# Reading a minibinder interface on a Sphingomonas DUF3617 protein

The target is a DUF3617 domain-containing protein from Sphingomonas, possibly a single domain of it: MTRIAIMPALFASLTLSLAACDSGQPASTAKPAAAAPDKLAAGDYEVQAKVTSIRSTDGKTPLIKLKVGDVVTTHGCVDEKGTPQPALFAAAGDQCTAQNPYFSGGVVNVTLSCTRAGVNGKIMVNVDGSTTAGGLKGNATTTTFIDGPGDYELRTELAGKRVGACTARG

The starting design is a 64-residue minibinder: SVRDVLEFYPDQDGDKYQVVIYKNGEGRYLAFFWNLTKHKFVGKAVLTEEQFKEYKEIKKELSQ

The site lies mainly on target strands and their adjoining loops. At one end, binder Trp34 and His39 meet target Asn100, Tyr102, Asn109 and Thr111. In the middle, binder Phe32 and Phe41 rest on a patch formed by target Thr111, Met124 and Asn126. At the other end, binder Asn24, Arg28 and Leu30 surround target Phe145, near the acidic target residues Asp147 and Asp151.

Every structure and binding outcome described here is computed, not measured. Each step makes replacements in the parent, the best design so far, and is compared with it.

## Step 1. p.Phe32Met/p.Phe41Tyr

Together, p.Phe32Met/p.Phe41Tyr are predicted to be neutral. On binder strand 3, Phe32 lies across target Thr111, Met124 and Asn126, whereas the narrower methionine keeps only Met124. On strand 4, Tyr41 packs against target Asn126 just as phenylalanine does. Keeping both positions largely nonpolar may be enough here. The starting design remains the parent.

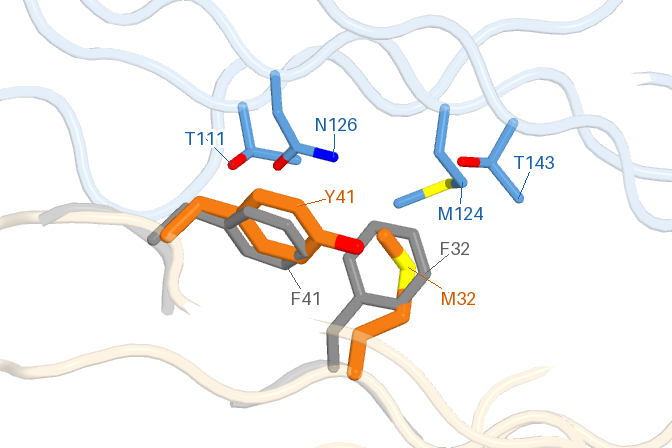
p.Phe32Met/p.Phe41Tyr with target Thr111, Met124, Asn126 and Thr143; in the close-ups, old side chains are gray, new ones orange and target residues blue. The close-ups each come from a single predicted structure, whose polar contacts are dashed; the discussion ignores those that don't recur across predictions.

## Step 2. p.His39Phe/p.Lys44Glu

With p.His39Phe/p.Lys44Glu, predicted binding is much weaker, and the model cannot place the binder reliably. In the parent's strand 4, His39 packs against target Tyr102 and hydrogen-bonds through its backbone to target Asn109. Binder Lys44 hydrogen-bonds to target Thr143 and forms a salt bridge with target Glu153, despite the nearby positive charge of target Arg55. Glutamate could turn that attraction into repulsion, but the effects of the two replacements cannot be separated. Both are dropped.

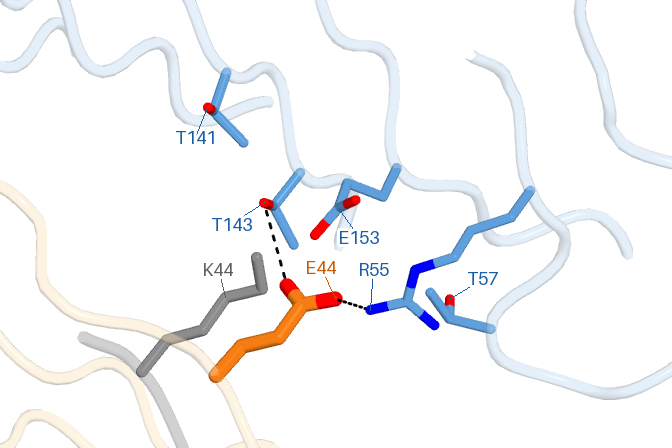
p.Lys44Glu with target Arg55, Thr143 and Glu153.

## Step 3. p.Leu30Met

The replacement p.Leu30Met leaves predicted binding about the same. Both side chains reach from binder strand 3 to target Phe145, suggesting that either medium-sized hydrophobic residue suits this ring. Elsewhere, gains such as binder Pro10 meeting target Phe11 accompany losses such as the hydrogen bond from binder Lys44 to target Thr143. Leucine stays.

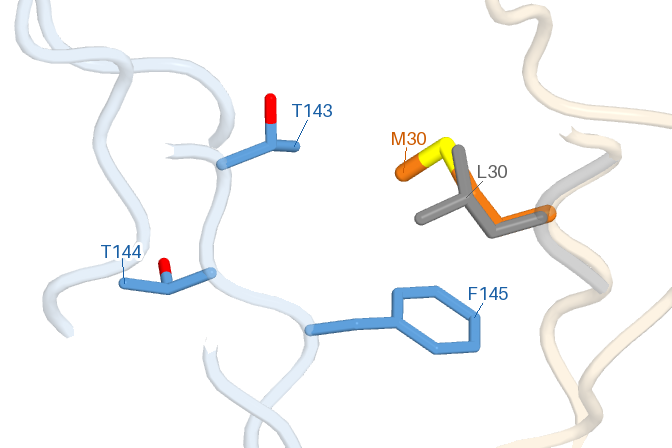
p.Leu30Met beside target Phe145, with the old binder laid onto the new pose.

## Step 4. p.Leu30Phe/p.Trp34Pro

The pair p.Leu30Phe/p.Trp34Pro comes out far behind in the prediction, with no dependable binding arrangement. In the parent, Trp34 on strand 3 covers target Asn100, Val110 and Thr111 and hydrogen-bonds to Thr111. Proline has neither the broad indole ring nor a backbone NH for strand pairing, so it could harm both interface and fold. Binder Phe30 might also crowd target Phe145. Neither replacement is kept.

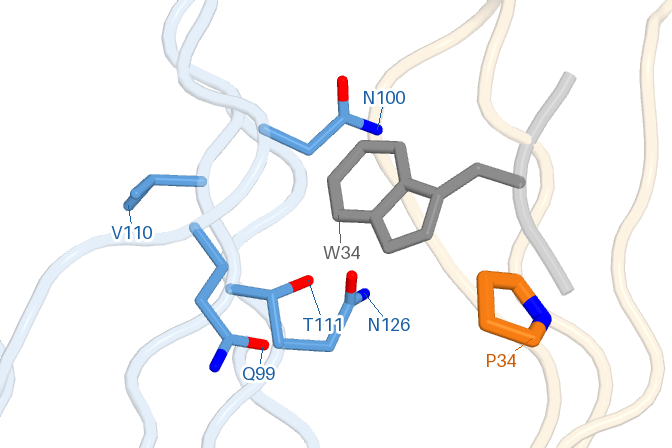
p.Trp34Pro with target Asn100, Val110 and Thr111.

## Step 5. p.Lys40Gln/p.Leu47Ile

For p.Lys40Gln/p.Leu47Ile, the prediction is essentially a tie. Lys40, on binder strand 4, forms a salt bridge with target Asp128, while the uncharged glutamine only grazes target Asn109. Binder loop residue Leu47 has no consistent contact, and isoleucine just brushes target Ile6. The binder shifts, and its Phe32 leaves target Thr111. The salt bridge appears dispensable in this setting, and the parent is unchanged.

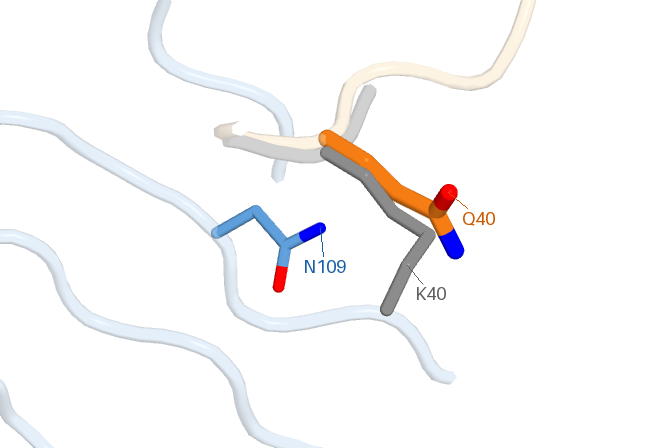
p.Lys40Gln beside target Asn109, with the old binder laid onto the new pose.

## Step 6. p.Tyr29His

On its own, p.Tyr29His is predicted to be neutral. Either ring on binder strand 3 makes only glancing contact with target Phe145, which probably explains the tolerance. Binder Pro10 picks up packing against target Phe11 without an evident benefit. Tyrosine is retained.

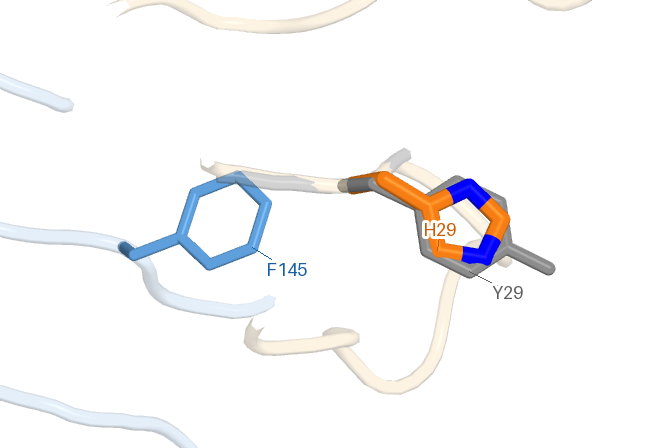
p.Tyr29His beside target Phe145, with the old binder laid onto the new pose.

## Step 7. p.Leu36Ala

The replacement p.Leu36Ala is predicted to be strongly deleterious and is discarded. Leu36, in a binder loop, only skims target Asn100, and alanine makes no lasting contact. Binder Lys44 also loses its hydrogen bond to target Thr143, but that happens without penalty in step 3. The contacts do not explain so large a drop. Leucine may support the binder's own structure near Trp34.

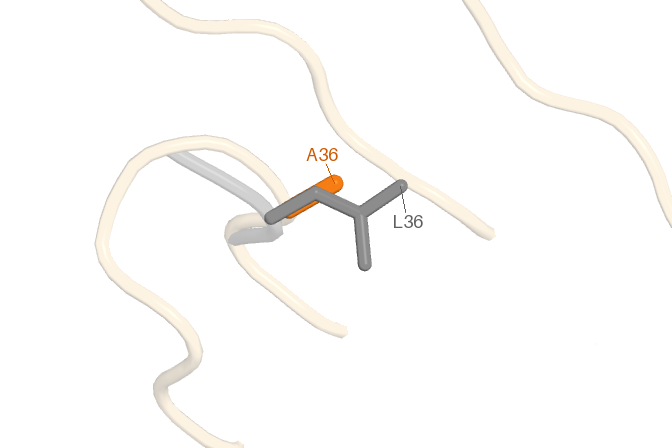
p.Leu36Ala, with the old binder laid onto the new pose and no target residue close enough to draw.

## Step 8. p.Arg28Tyr/p.Phe41Asn

Combining p.Arg28Tyr/p.Phe41Asn makes predicted binding far weaker and leaves the binder's position uncertain. The parent's Arg28, on strand 3, packs against target Phe145 and forms a salt bridge with target Asp151. Tyrosine cannot supply that charge. At binder position 41, asparagine removes the ring that both phenylalanine and tyrosine lay against target Asn126. Either loss could be responsible, and the parent stands.

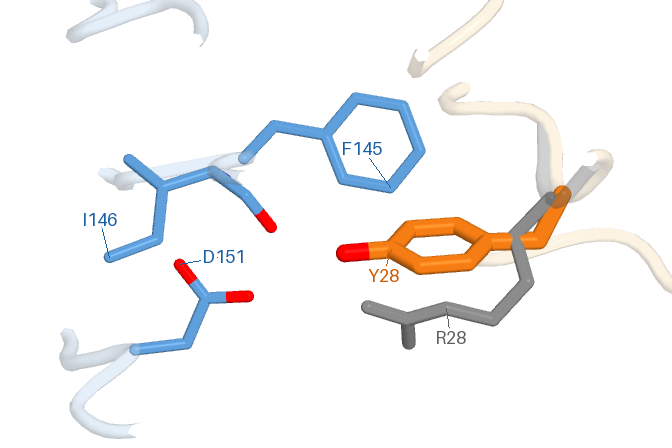
p.Arg28Tyr with target Phe145, Ile146 and Asp151, the variant laid onto the earlier design's pose.

## Step 9. p.Glu26Trp/p.Arg28Leu

The variant p.Glu26Trp/p.Arg28Leu falls behind in the prediction and is set aside. In the binder loop, Trp26 packs against target Asp147 and Gly148. This removes the like-charge pairing of Glu26 with Asp147, but also its hydrogen bond to the Gly148 backbone. Binder Leu28 still meets target Phe145 but cannot pair with target Asp151. Together with step 8, this suggests that the charge at position 28 matters, although neither step isolates it.

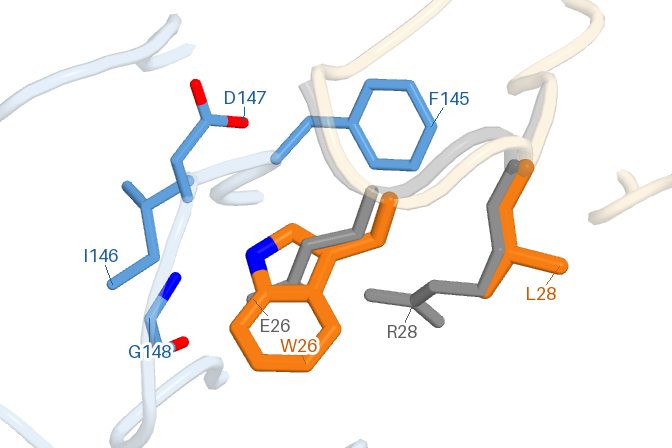
p.Glu26Trp/p.Arg28Leu with target Phe145, Asp147 and Gly148, the old binder laid onto the new pose.

## Step 10. p.Val46Leu/p.Lys53Glu

With p.Val46Leu/p.Lys53Glu, predicted binding is stronger, and this variant becomes the parent. Val46 on binder strand 4 has no regular target contact, while the longer leucine just reaches target Phe145. Neither lysine nor glutamate at binder helix position 53 engages the target consistently. Elsewhere, binder Tyr17 gains packing against target Leu18, and binder Phe32 leaves target Thr111. These modest changes offer no clear explanation, and neither replacement can be credited alone.

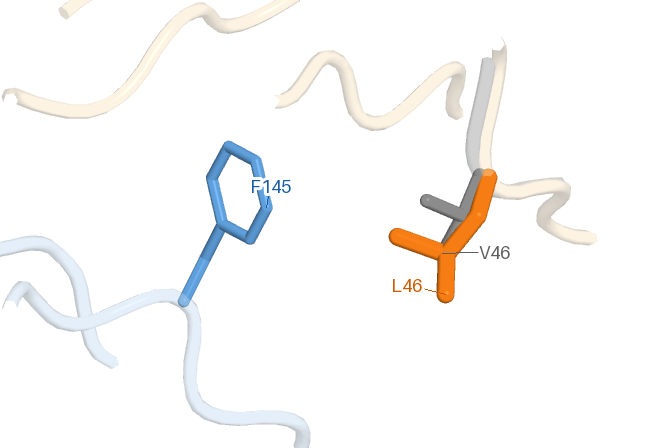
p.Val46Leu beside target Phe145, with the old binder laid onto the new pose.

## Step 11. p.Glu57Lys

The charge reversal p.Glu57Lys makes little difference to predicted binding. In the new parent, Glu57 on the binder helix forms a salt bridge with target Arg3, whereas lysine finds no steady partner. The binder moves, and its Tyr17 leaves target Leu18. Exposed salt bridges compete with water and often contribute little, which may apply here. Glu57 stays.

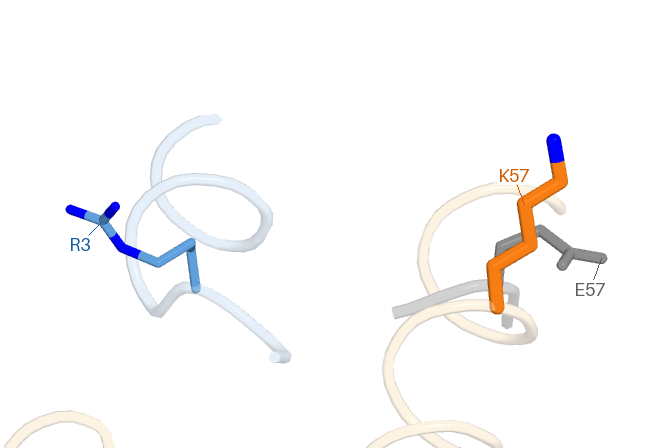
p.Glu57Lys beside target Arg3.

## Step 12. p.Asp11Tyr

The replacement p.Asp11Tyr is predicted to be strongly beneficial and is carried into the parent. Neither side chain at this binder loop position makes persistent contact with the target, but the binder settles differently. Its Ser1 backbone now hydrogen-bonds to target Asp147, and its Val2 packs against target Gly121 and Lys122. Binder Tyr22 gives up target Gln99 and Met124, and binder Lys40 loses its salt bridge to target Asp128. The benefit is probably indirect, perhaps through a change in the loop's preferred shape, though the contacts do not establish how.

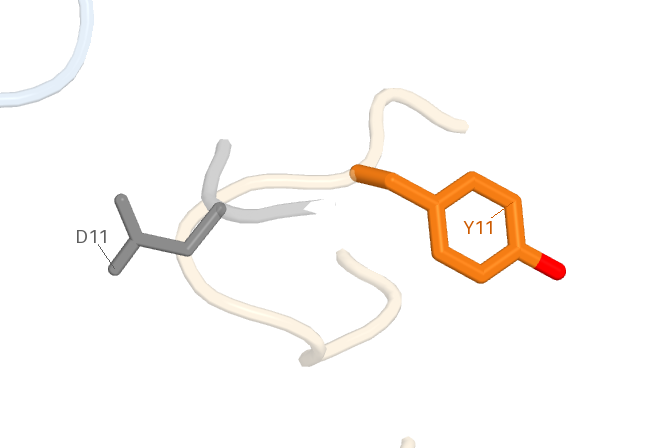
p.Asp11Tyr, with the old binder laid onto the new pose and no target residue close enough to draw.

## Step 13. p.Glu61Ile

After p.Glu61Ile, predicted binding is weaker, so the parent keeps glutamate. Glu61 on the binder helix forms a salt bridge with target Arg3, while isoleucine has no stable contact. The binder shifts, and its Tyr55 loses packing against target Leu10. The salt bridge may help hold the helix against the target's N-terminal segment. The contrast with step 11, made in an earlier parent, shows that bridges to the same residue need not count equally.

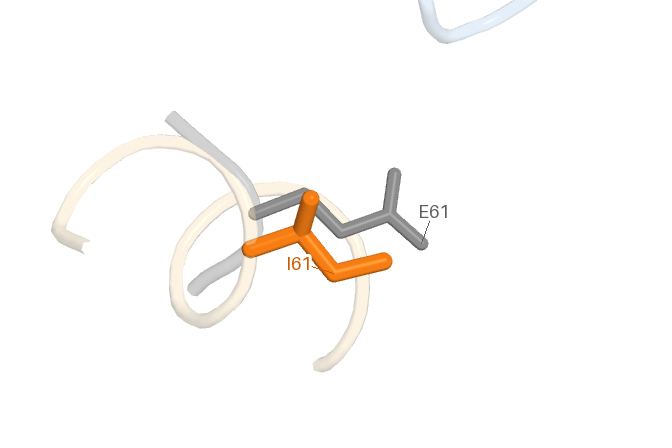
p.Glu61Ile, with the old binder laid onto the new pose and no target residue close enough to draw.

## Step 14. p.Phe32Met/p.Phe33Lys

Together, p.Phe32Met/p.Phe33Lys are predicted to be strongly deleterious and are not kept. On the parent's strand 3, Phe32 packs against target Met124 and Thr143, and Phe33 against target Leu10. In the shifted variant, Met32 meets target Phe145 instead, and Lys33 has no regular partner. Binder Tyr22, Arg28 and Tyr55 also lose packing against target Lys122, Phe145 and Leu10, respectively. Since Met32 is tolerated in step 1, placing a charge in a hydrophobic spot at position 33 is the likelier cause, but the parent differs and the replacement is not tested alone.

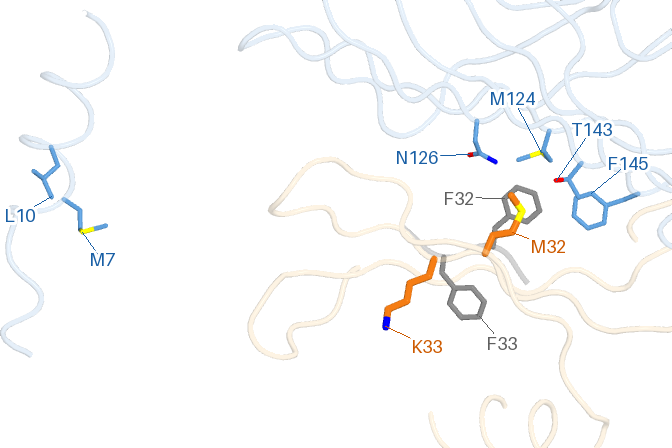
p.Phe32Met/p.Phe33Lys with target Leu10, Met124, Thr143 and Phe145.

## Step 15. p.Tyr22Val

For p.Tyr22Val, the predicted effect is neutral. Valine on binder strand 2 keeps tyrosine's packing against target Lys122 and Phe145, so a large ring seems unnecessary. Binder Asp4 gains a salt bridge with target Lys122, binder Pro10 meets target Leu10, and binder Arg28 hydrogen-bonds to the backbone of target Thr57. These additions bring no net advantage, and Tyr22 remains.

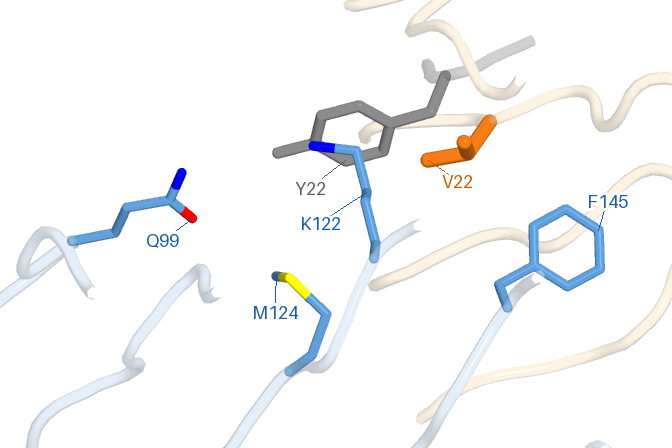
p.Tyr22Val with target Gln99, Lys122, Met124 and Phe145.

## Step 16. p.Asn24Leu/p.Trp34Tyr

The combination p.Asn24Leu/p.Trp34Tyr comes out far behind in the prediction and is dropped. Asn24 on binder strand 2 packs against target Phe145 and hydrogen-bonds to the backbone of target Ile146. Leucine lacks the amide for that bond and only brushes the ring. Binder Tyr34 packs against target Asn100 and hydrogen-bonds to its backbone, but loses tryptophan's hold on target Thr111.

The binder shifts, its Val2 leaves target Gly121 and Lys122, and its Gly25 loses a backbone hydrogen bond to target Asp147. Packing of binder Phe32 against target Phe145 and a restored bridge from binder Lys40 to target Asp128 do not compensate. Both ends of the site seem to loosen, and the replacements' shares cannot be separated.

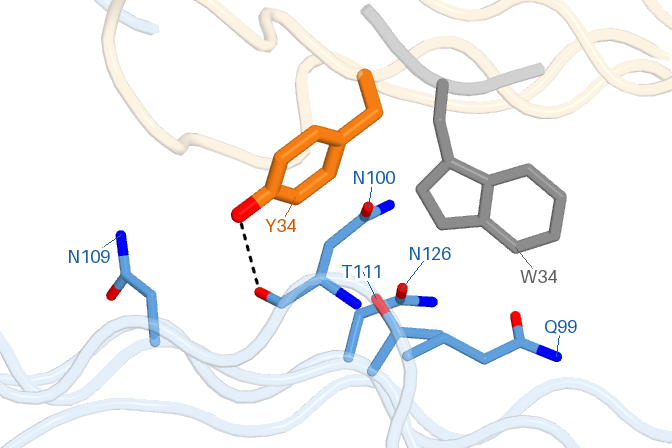
p.Asn24Leu/p.Trp34Tyr, showing only p.Trp34Tyr with target Asn100, Asn109 and Thr111.

## The final design

The best design comes from step 12 and carries p.Asp11Tyr/p.Val46Leu/p.Lys53Glu. Its predicted binding is much stronger than that of the starting design, and its interface is modelled with confidence.

Its sequence is: SVRDVLEFYPYQDGDKYQVVIYKNGEGRYLAFFWNLTKHKFVGKALLTEEQFEEYKEIKKELSQ

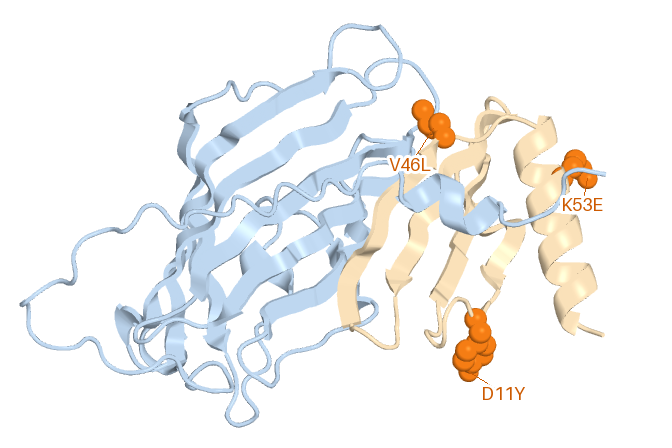
The final complex, with the target pale blue, the binder pale orange and side chains that differ from the start shown as orange spheres.

## What this target wants from a binder

The predictions favor nonpolar packing around target Phe145, with polar contacts along its edge. Binder position 30 accepts leucine or methionine, and position 22 tyrosine or valine. Binder Asn24 and Arg28 add a hydrogen bond to target Ile146 and a salt bridge to target Asp151, while the binder's Ser1 and Gly25 backbones engage target Asp147.

Across the rest of the site, the favored binder residues are Trp34 against target Asn100 and Thr111, His39 against target Tyr102, and Lys44 facing target Glu153. A hydrophobic side chain at binder position 32 suits target Met124, and an aromatic one at 41 suits target Asn126. Near the target's N terminus, the predictions favor binder Phe33 and Tyr55 against target Leu10, and binder Glu61 opposite target Arg3. Much of this evidence comes from paired replacements or modelled contacts alone, so individual contributions remain uncertain.

The predictions argue against shrinking binder Leu36 to alanine or replacing Glu61 with isoleucine. More tentatively, they disfavor proline at 34, lysine at 33, glutamate at 44, and removing the amide at 24, the charge at 28 or the ring at 41. They also favor binder Tyr11 and the pair of Leu46 and Glu53, which make little or no direct contact, so positions outside the main interface deserve attention too.